The target was a bacterial short subunit dehydrogenase.

Target sequence: MNRLNEKVALVMGAGRGIGRATAKLFASEGAKVAVLSRTQTQIDAVVSEIAAAGGTAIGIRCDISEAEQILSAVDKVVTTWGAIDILVNNALDSSVVFSTVGLLPVSMTPC

Starting nanobody, numbered sequentially along the chain: QVQLQESGGGLVQPGGSLRLSCAASGTDVSLNNMGWYRQAPGKERELVASIFRGVIILYAESVEGRFTISRDNVKNTLYLQMNSLKPEDTAMYYCRDYDTKSWGQGTQVTVSS

Structure prediction before any mutation:
């Protein structure tokens, strides 16, 4: 429990399947989770499930094929929580491909 | 105000390489959300690559693995390294500063045998 305390995670494709499970797991470990999906009803459901379990999440409707929507989502997360520490790319039907610089090296290793 | 000046375009054979530059003034490439777009004749302008908050990089699927977006904070310049160029990469390439909503004038890339 709390292996991700105070970490901010942005989870793409988090409205269903593996993305949803990842978002809920990260929140159960203390992360603040941004739940991104194209489908608002799926987002609302995941955010509610996390809140009911005592976790912290926000939902963001985002079509990841649209660069300005991704920017808007990133800006909202940074405005809300000050950082993004973890990016989970679980969006499978996109015309864009994500890469990161320096995000994931926020260590998950206990020191 | 904000000025974005692209350069580095030209004529190149398939399989060749080019590096595009976008020199910026009146804005800070290291702090702002930046990107590259392209427009081929008869087509809409489309995303090529973006870098958001200095950490999240997007590529169009069609250029992934071949193009690399980067920046030089000392020169206040955004780059697009284009390798393994194909005829379908022929387009006018534009620099975008998302925060100021600014475009450059474009630089032409032509890939033909």
């Amino acid at each position: 429990m709390n292996r991700l305390n105070e970490k901010v995670a942005l989870v793409m494709g988090a409205g269903r399947g593996i993305g949803r499970a990842t978002a809920k797991l990260f929140a159960s470990e203390g992360a603040k989770v941004a739940v991104l999906s194209r489908t608002q009803t799926q987002i609302d459901a995941v955010v509610s499930e996390i809140a009911a379990a005592g976790g912290t999440a926000i939902g963001i409707r985002c079509d990841i094929s649209e660069a300005e929507q991704i920017l808007s989502a990133v800006d909202k997360v940074v405005t809300t929580w000050g950082a993004i520490d973890i990016l989970v790319n679980n969006a499978l039907d996109s015309s864009v491909v994500f890469s990161t610089v320096g995000l994931l090296p926020v260590s998950m290793t206990p020191c | 105000q904000v000025q974005l000046q692209e350069s580095g375009g030209g004529l190149v054979q398939p399989g060749g390489s080019l590096r595009l530059s976008c020199a910026a003034s009146g804005t800070d490439v290291s702090l702002n959300n930046m990107g590259w777009y392209r427009q081929a004749p008869g087509k809409e302008r489309e995303l090529v690559a973006s870098i958001f908050r200095g950490v999240i990089i997007l590529y169009a699927e069609s250029v992934e693995g071949r193009f690399t977006i980067s920046r030089d904070n000392v020169k206040n310049t955004l780059y697009l390294q284009m390798n393994s160029l194909k005829p379908e990469d022929t387009a006018m390439y534009y620099c975008r500063d998302y925060d100021t909503k600014s475009w450059g004038q474009g630089t032409q890339v032509t890939v033909s045998s």

Every structure and every effect described here came from computational prediction rather than measurement.

## Variant 1: Phe52→Leu + Tyr98→Phe

Following Phe52→Leu + Tyr98→Phe, the nanobody was predicted to bind more weakly. In the starting binder, Phe52 of CDR2 lay against Ile70 and Leu71 on a target helix, and Tyr98 of CDR3 also touched that leucine. The edits removed an aromatic ring and a hydroxyl, respectively, but the variant had no reliable pose and neither loss could be singled out. The starting sequence remained the working design.

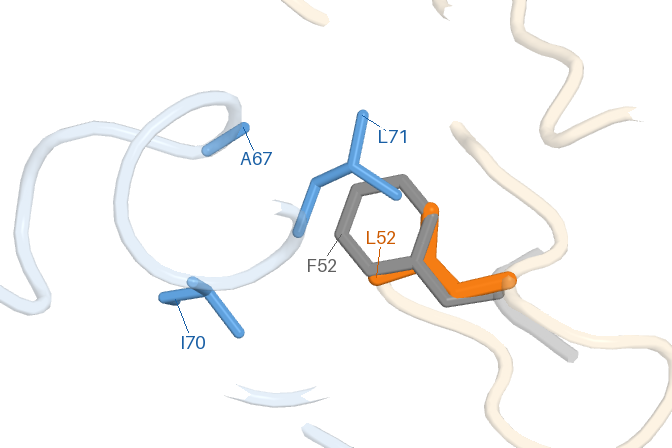
Phe52→Leu near target Ala67, Ile70 and Leu71, with the old side chain in gray, the new one in orange and target residues in blue. Each close-up shows one of several predicted models, with close polar atoms joined by dashes; a bond that most other predictions lack is treated as absent in the text.

## Variant 2: Phe52→Tyr

Placed in the working design, Phe52→Tyr shifted predicted binding unfavorably and was dropped. Tyrosine kept the ring that had met target Ile70 and Leu71 but added a hydroxyl. Burying a polar group against those hydrophobic residues may have been costly, although no dependable structure emerged to show it.

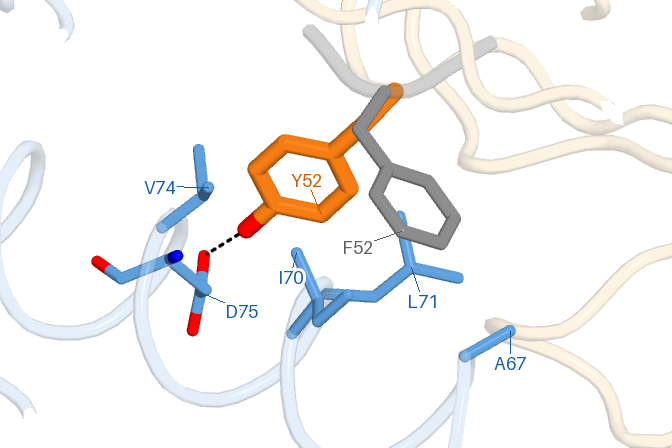
Phe52→Tyr beside target Ile70, Leu71, Val74 and Asp75.

## Variant 3: Asn33→Ser + Tyr98→Ile

The Asn33→Ser + Tyr98→Ile variant was expected to associate less readily than the working design and was set aside. Binder Asn33, in CDR1, and Tyr98 had both rested on target Leu71. Smaller side chains might have left that leucine less covered, but the new binding geometry was uncertain.

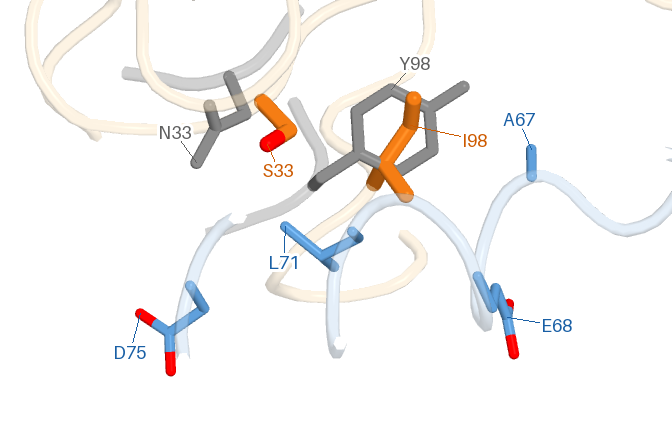
Asn33→Ser + Tyr98→Ile with target Ala67, Glu68, Leu71 and Asp75.

## Variant 4: Asn33→Arg + Tyr98→Ser

After Asn33→Arg + Tyr98→Ser, the complex showed impaired computed binding, and neither edit was kept. The same binder neighbors of target Leu71 became a long cationic residue and a small polar one. Without a trustworthy pose, the cost of adding arginine could not be separated from that of losing the ring.

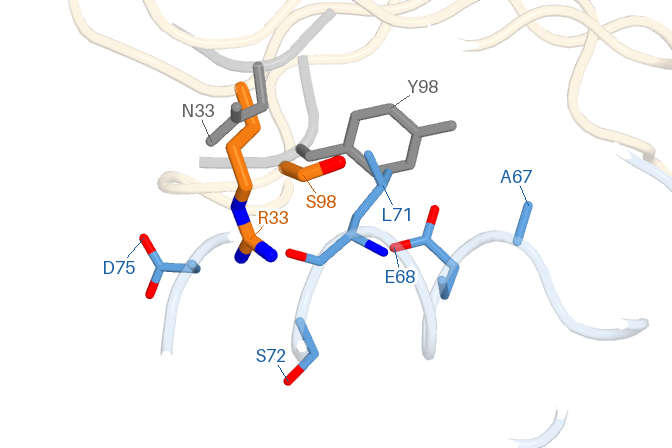
Asn33→Arg + Tyr98→Ser near target Glu68, Leu71, Ser72 and Asp75.

## Variant 5: Phe52→His

Phe52→His was predicted to lower affinity, so phenylalanine stayed. Histidine offered a smaller, more polar ring at the position facing target Ile70 and Leu71, and the binder could not be placed with confidence. Together with the tyrosine result, this suggested that the patch preferred a fully nonpolar ring.

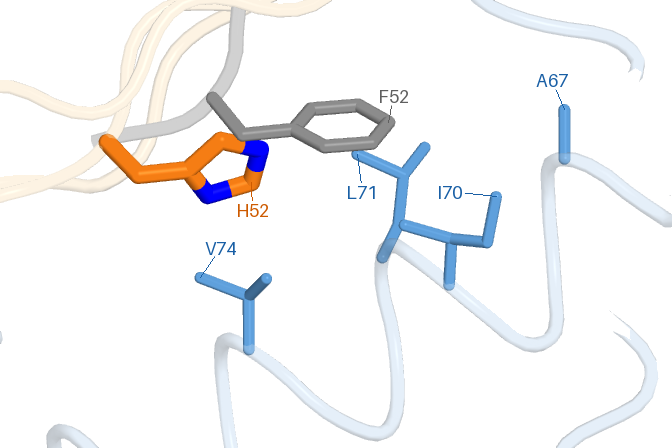
Phe52→His beside target Ala67, Ile70, Leu71 and Val74.

## Variant 6: Asp28→Ile

With Asp28→Ile, the nanobody was predicted to bind more weakly, and the edit was discarded. Binder Asp28, in CDR1, had made no consistent contact with the target, and the variant lacked a reliable pose. The contacts therefore did not explain the loss.

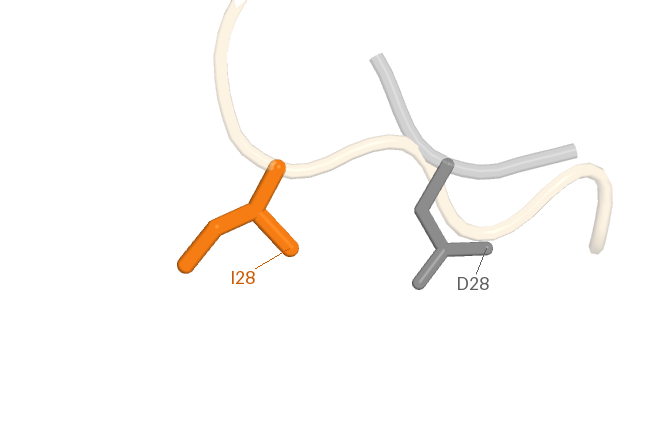
Asp28→Ile, with the variant laid onto the earlier design's pose and no target residue near enough to draw.

## Variant 7: Arg53→Phe + Tyr59→His

Introducing Arg53→Phe + Tyr59→His into CDR2 left predicted binding about where it was. Binder Arg53 had leaned on target Val74 and Val78 and formed a salt bridge with Asp75. Phenylalanine gave up that charge pair and packed against target Leu71, Val74 and Asp75.

Binder His59 kept the tyrosine's backbone hydrogen bond to target Val97, while framework Leu47 gained contact with target Val96. New packing may have offset the lost salt bridge, though the edits were not tested separately. The working design did not change.

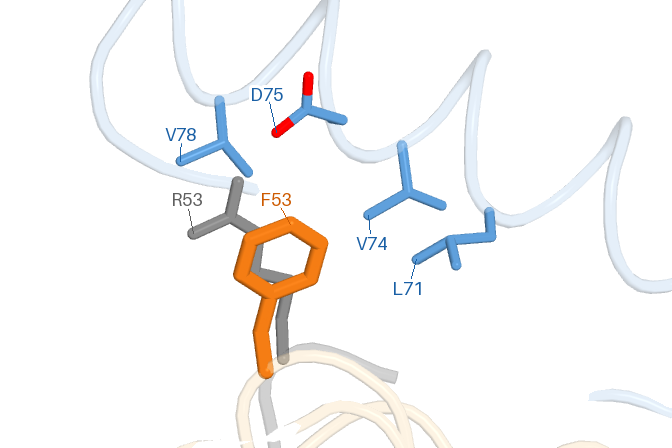
Arg53→Phe with target Leu71, Val74, Asp75 and Val78.

## Variant 8: Ile57→Asn

The Ile57→Asn variant was expected to engage the target less readily and was not kept. Binder Ile57, in CDR2, had both packed against target Ser99 and hydrogen-bonded to it, backbone to backbone. Isoleucine's branched side chain suits an extended strand better than asparagine's, so the edit may have unsettled this pairing, but no firm pose was available to confirm that.

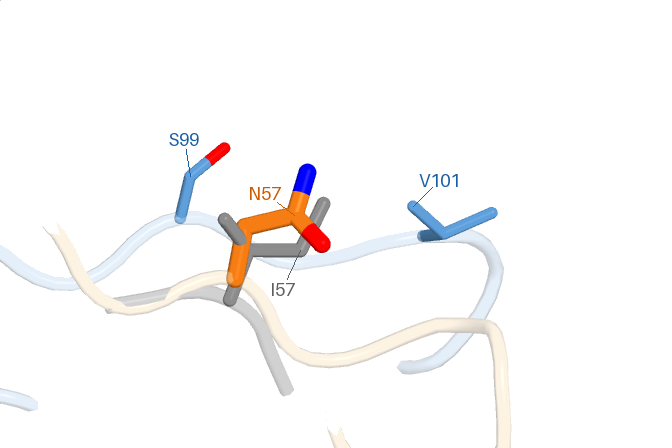
Ile57→Asn near target Ser99 and Val101, with the variant laid onto the earlier design's pose.

## Variant 9: Ser30→Pro

Following Ser30→Pro, the complex showed improved predicted binding, and this variant became the working design. Neither serine nor proline at this CDR1 position touched the target consistently, so the contacts offered no explanation. Proline restricts backbone motion and might have steadied the loop in a useful shape.

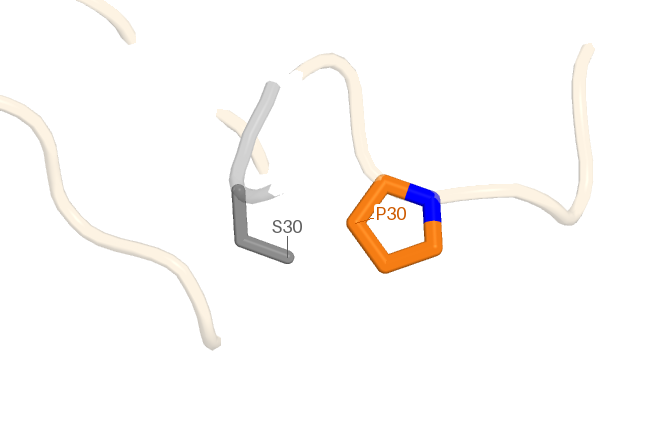
Ser30→Pro, with the old binder laid onto the new pose and no target residue close enough to draw.

## Variant 10: Leu58→Met

Leu58→Met was predicted to enhance affinity greatly and was carried forward. Binder Leu58, in CDR2, had touched Ala67 and Ile70 on the target helix and Phe98 on a target strand. Methionine kept these partners and also reached target Ser65 and Val96. Its longer, unbranched side chain probably fitted the space between helix and strand more fully.

Nearby, binder Val55 gained packing against target Leu103 relative to the working design, while binder Ile57 lost its packing against target Ser99.

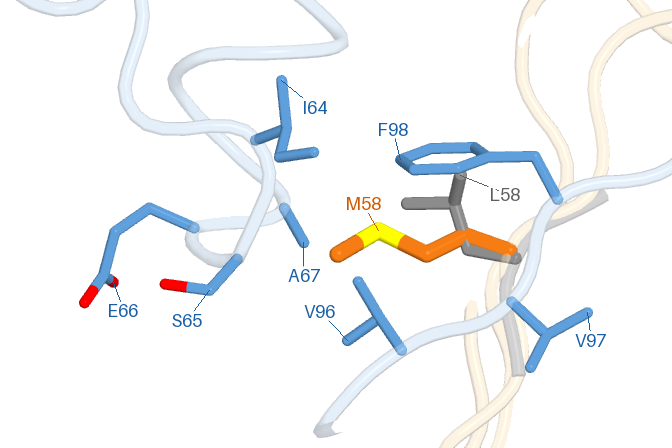
Leu58→Met among target Ser65, Glu66, Ala67, Val96 and Phe98.

## Variant 11: Ile56→Val + Tyr59→Leu

After Ile56→Val + Tyr59→Leu, the nanobody was predicted to bind more strongly, and both CDR2 edits joined the working design. Binder Ile56 had contacted target Val74, Leu87 and Leu103, and the shorter valine no longer reached Leu103. Binder Leu59 preserved the backbone hydrogen bond to target Val97 and added packing against it.

Elsewhere, binder Val55 lost touch with target Leu103, as did binder Glu61 with target Val97. The new hydrophobic contact from Leu59 was a plausible source of the gain, but neither edit was tried alone.

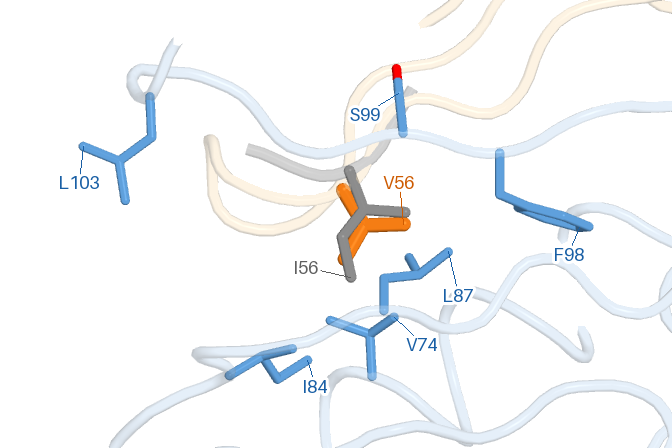
Ile56→Val near target Val74, Leu87, Phe98 and Leu103.

## Variant 12: Arg53→Trp + Met58→Leu

In the working design, Arg53→Trp + Met58→Leu shifted computed binding sharply for the worse, and the pair was rejected. Tryptophan packed against target Val74 and Asp75, but it lost arginine's contact with target Val78 and replaced the Asp75 salt bridge with a hydrogen bond. Leucine at binder position 58 gave up target Ser65 and Val96.

Because Leu58→Met alone had brought a large predicted gain, reversing it probably contributed to this loss. The tryptophan's share remained unknown.

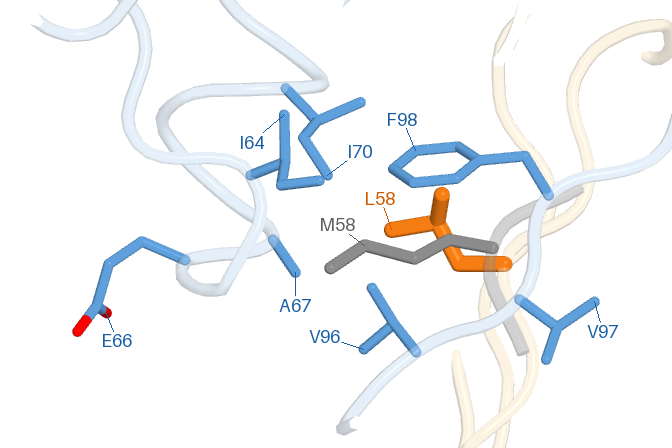
Met58→Leu with target Ala67, Ile70, Val96 and Phe98.

## Variant 13: Phe52→Leu + Ile57→Thr

The Phe52→Leu + Ile57→Thr variant was expected to associate far less readily than the working design, which was retained. By this stage, binder Phe52 covered target Ala67, Ile70, Leu71 and Val74. Binder Ile57 paired with the backbone of target Ser99 and rested against target Val101.

Leucine offered less flat surface, and threonine kept the branching but added polarity. Either could have weakened hydrophobic packing, though the variant gave no credible pose to inspect.

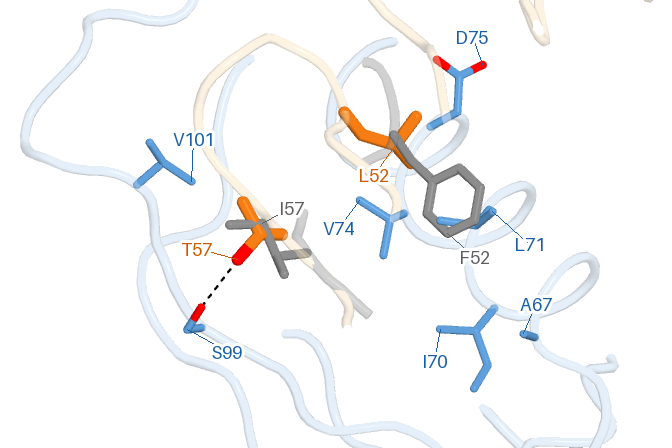
Phe52→Leu + Ile57→Thr near target Ile70, Leu71, Val74, Ser99 and Val101.

## Variant 14: Ile51→Phe + Leu59→Lys

Following Ile51→Phe + Leu59→Lys in CDR2, modelled binding was severely impaired, and both edits were dropped. Binder Ile51 had touched target Val101, whereas phenylalanine met target Val106. Lysine lost leucine's hydrogen bond and packing with target Val97 and only grazed target Ser95 and Val96.

The whole binder moved. Its Phe52 left target Ala67 and Ile70 and picked up Asp75, and its Asn33 came off target Leu71. Binder Leu47 gained contact with target Ala67, and binder Gly54 formed a backbone hydrogen bond with target Val101. Extra bulk at position 51, a charge at position 59, or both may have pushed the paired strands out of alignment.

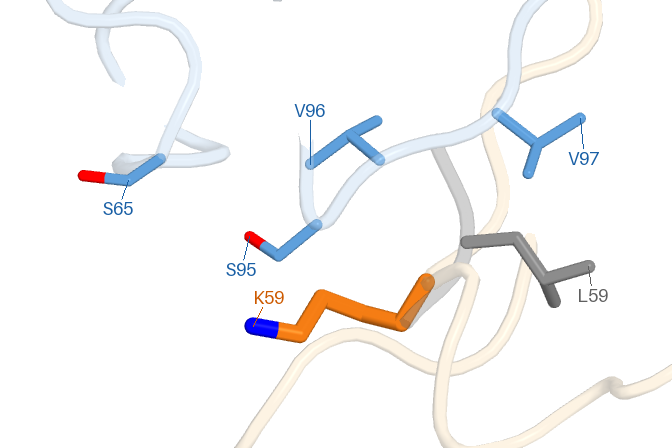
Leu59→Lys beside target Ser65, Ser95, Val96 and Val97.

## Variant 15: Asn32→Asp

Asn32→Asp was predicted to roughly preserve affinity and was not adopted. The edit added a negative charge to CDR1 with little change in shape. Neither residue made lasting contact with the target, which was consistent with the neutral result.

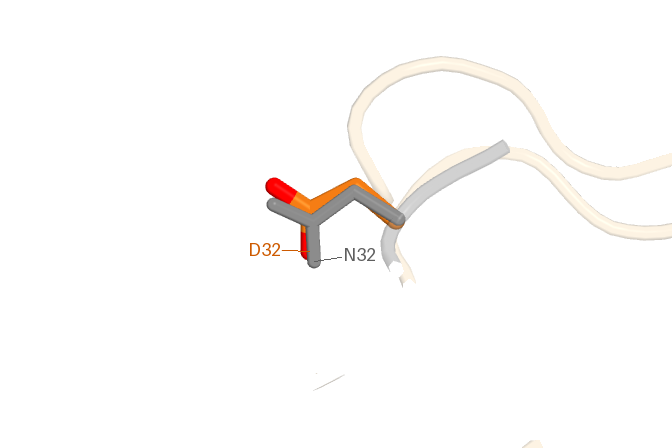
Asn32→Asp, with no target residue within drawing distance.

## Variant 16: Val55→Trp + Val56→Met

With Val55→Trp + Val56→Met, the nanobody was predicted to bind more strongly, and both CDR2 edits were kept. Binder Trp55 retained the backbone hydrogen bond to target Val101 and added packing against target Ile84, Thr100 and Pro105. Binder Met56 held valine's contacts with target Val74 and Leu87 and extended to Ile70 and Phe98. The larger side chains appeared to cover more hydrophobic surface while preserving the strand pairing, although their separate contributions were unresolved.

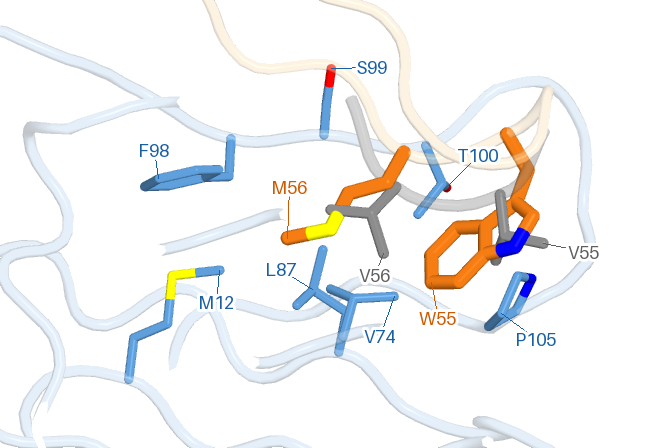
Val55→Trp + Val56→Met among target Val74, Leu87, Phe98, Thr100 and Pro105.

## The resulting design and the target's preferences

The best design carried Ser30→Pro + Val55→Trp + Ile56→Met + Leu58→Met + Tyr59→Leu. Its interface was modelled with confidence, and its predicted binding was far better than that of the starting nanobody.

Final sequence: QVQLQESGGGLVQPGGSLRLSCAASGTDVPLNNMGWYRQAPGKERELVASIFRGWMIMLAESVEGRFTISRDNVKNTLYLQMNSLKPEDTAMYYCRDYDTKSWGQGTQVTVSS

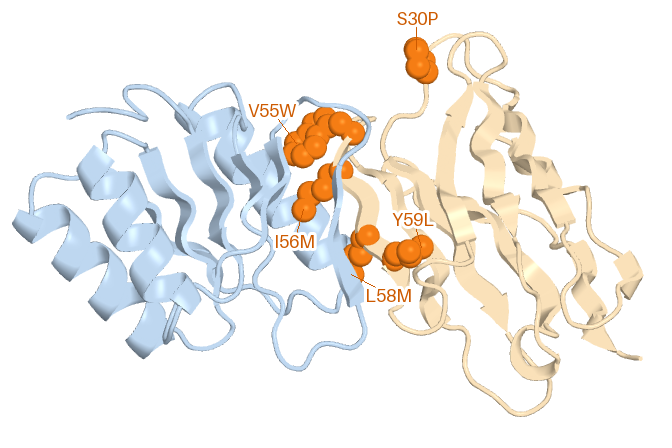
The whole final complex, with the target in pale blue, the binder in pale orange and side chains that differ from the start as orange spheres.

The predictions favored a binder whose CDR2 paired with a target strand while covering the neighboring helix. Binder positions 55, 57 and 59, along with framework position 61, made backbone hydrogen bonds to target Val101, Ser99, Val97 and Ser95, respectively. Hydrophobic side chains suited the CDR2 part of this stretch. Methionine at 58 had the clearest support, while tryptophan at 55, methionine at 56 and leucine at 59 were favored as members of paired edits.

Against the helix, the predictions favored keeping binder Phe52 on target Ile70 and Leu71, with binder Asn33 and Tyr98 also meeting that leucine. Binder Arg53 and Arg96 supplied salt bridges to target Asp75 and Glu68, although Arg53 was replaceable in one paired edit and Arg96 was never varied. Away from the interface, proline was preferred at binder position 30.

The predictions argued against more polar residues at binder positions 52 and 57, and against isoleucine at 28. They also disfavored every combination that replaced binder Tyr98, and the pairing of a bulky ring at 51 with a charge at 59, which broke the backbone link to target Val97.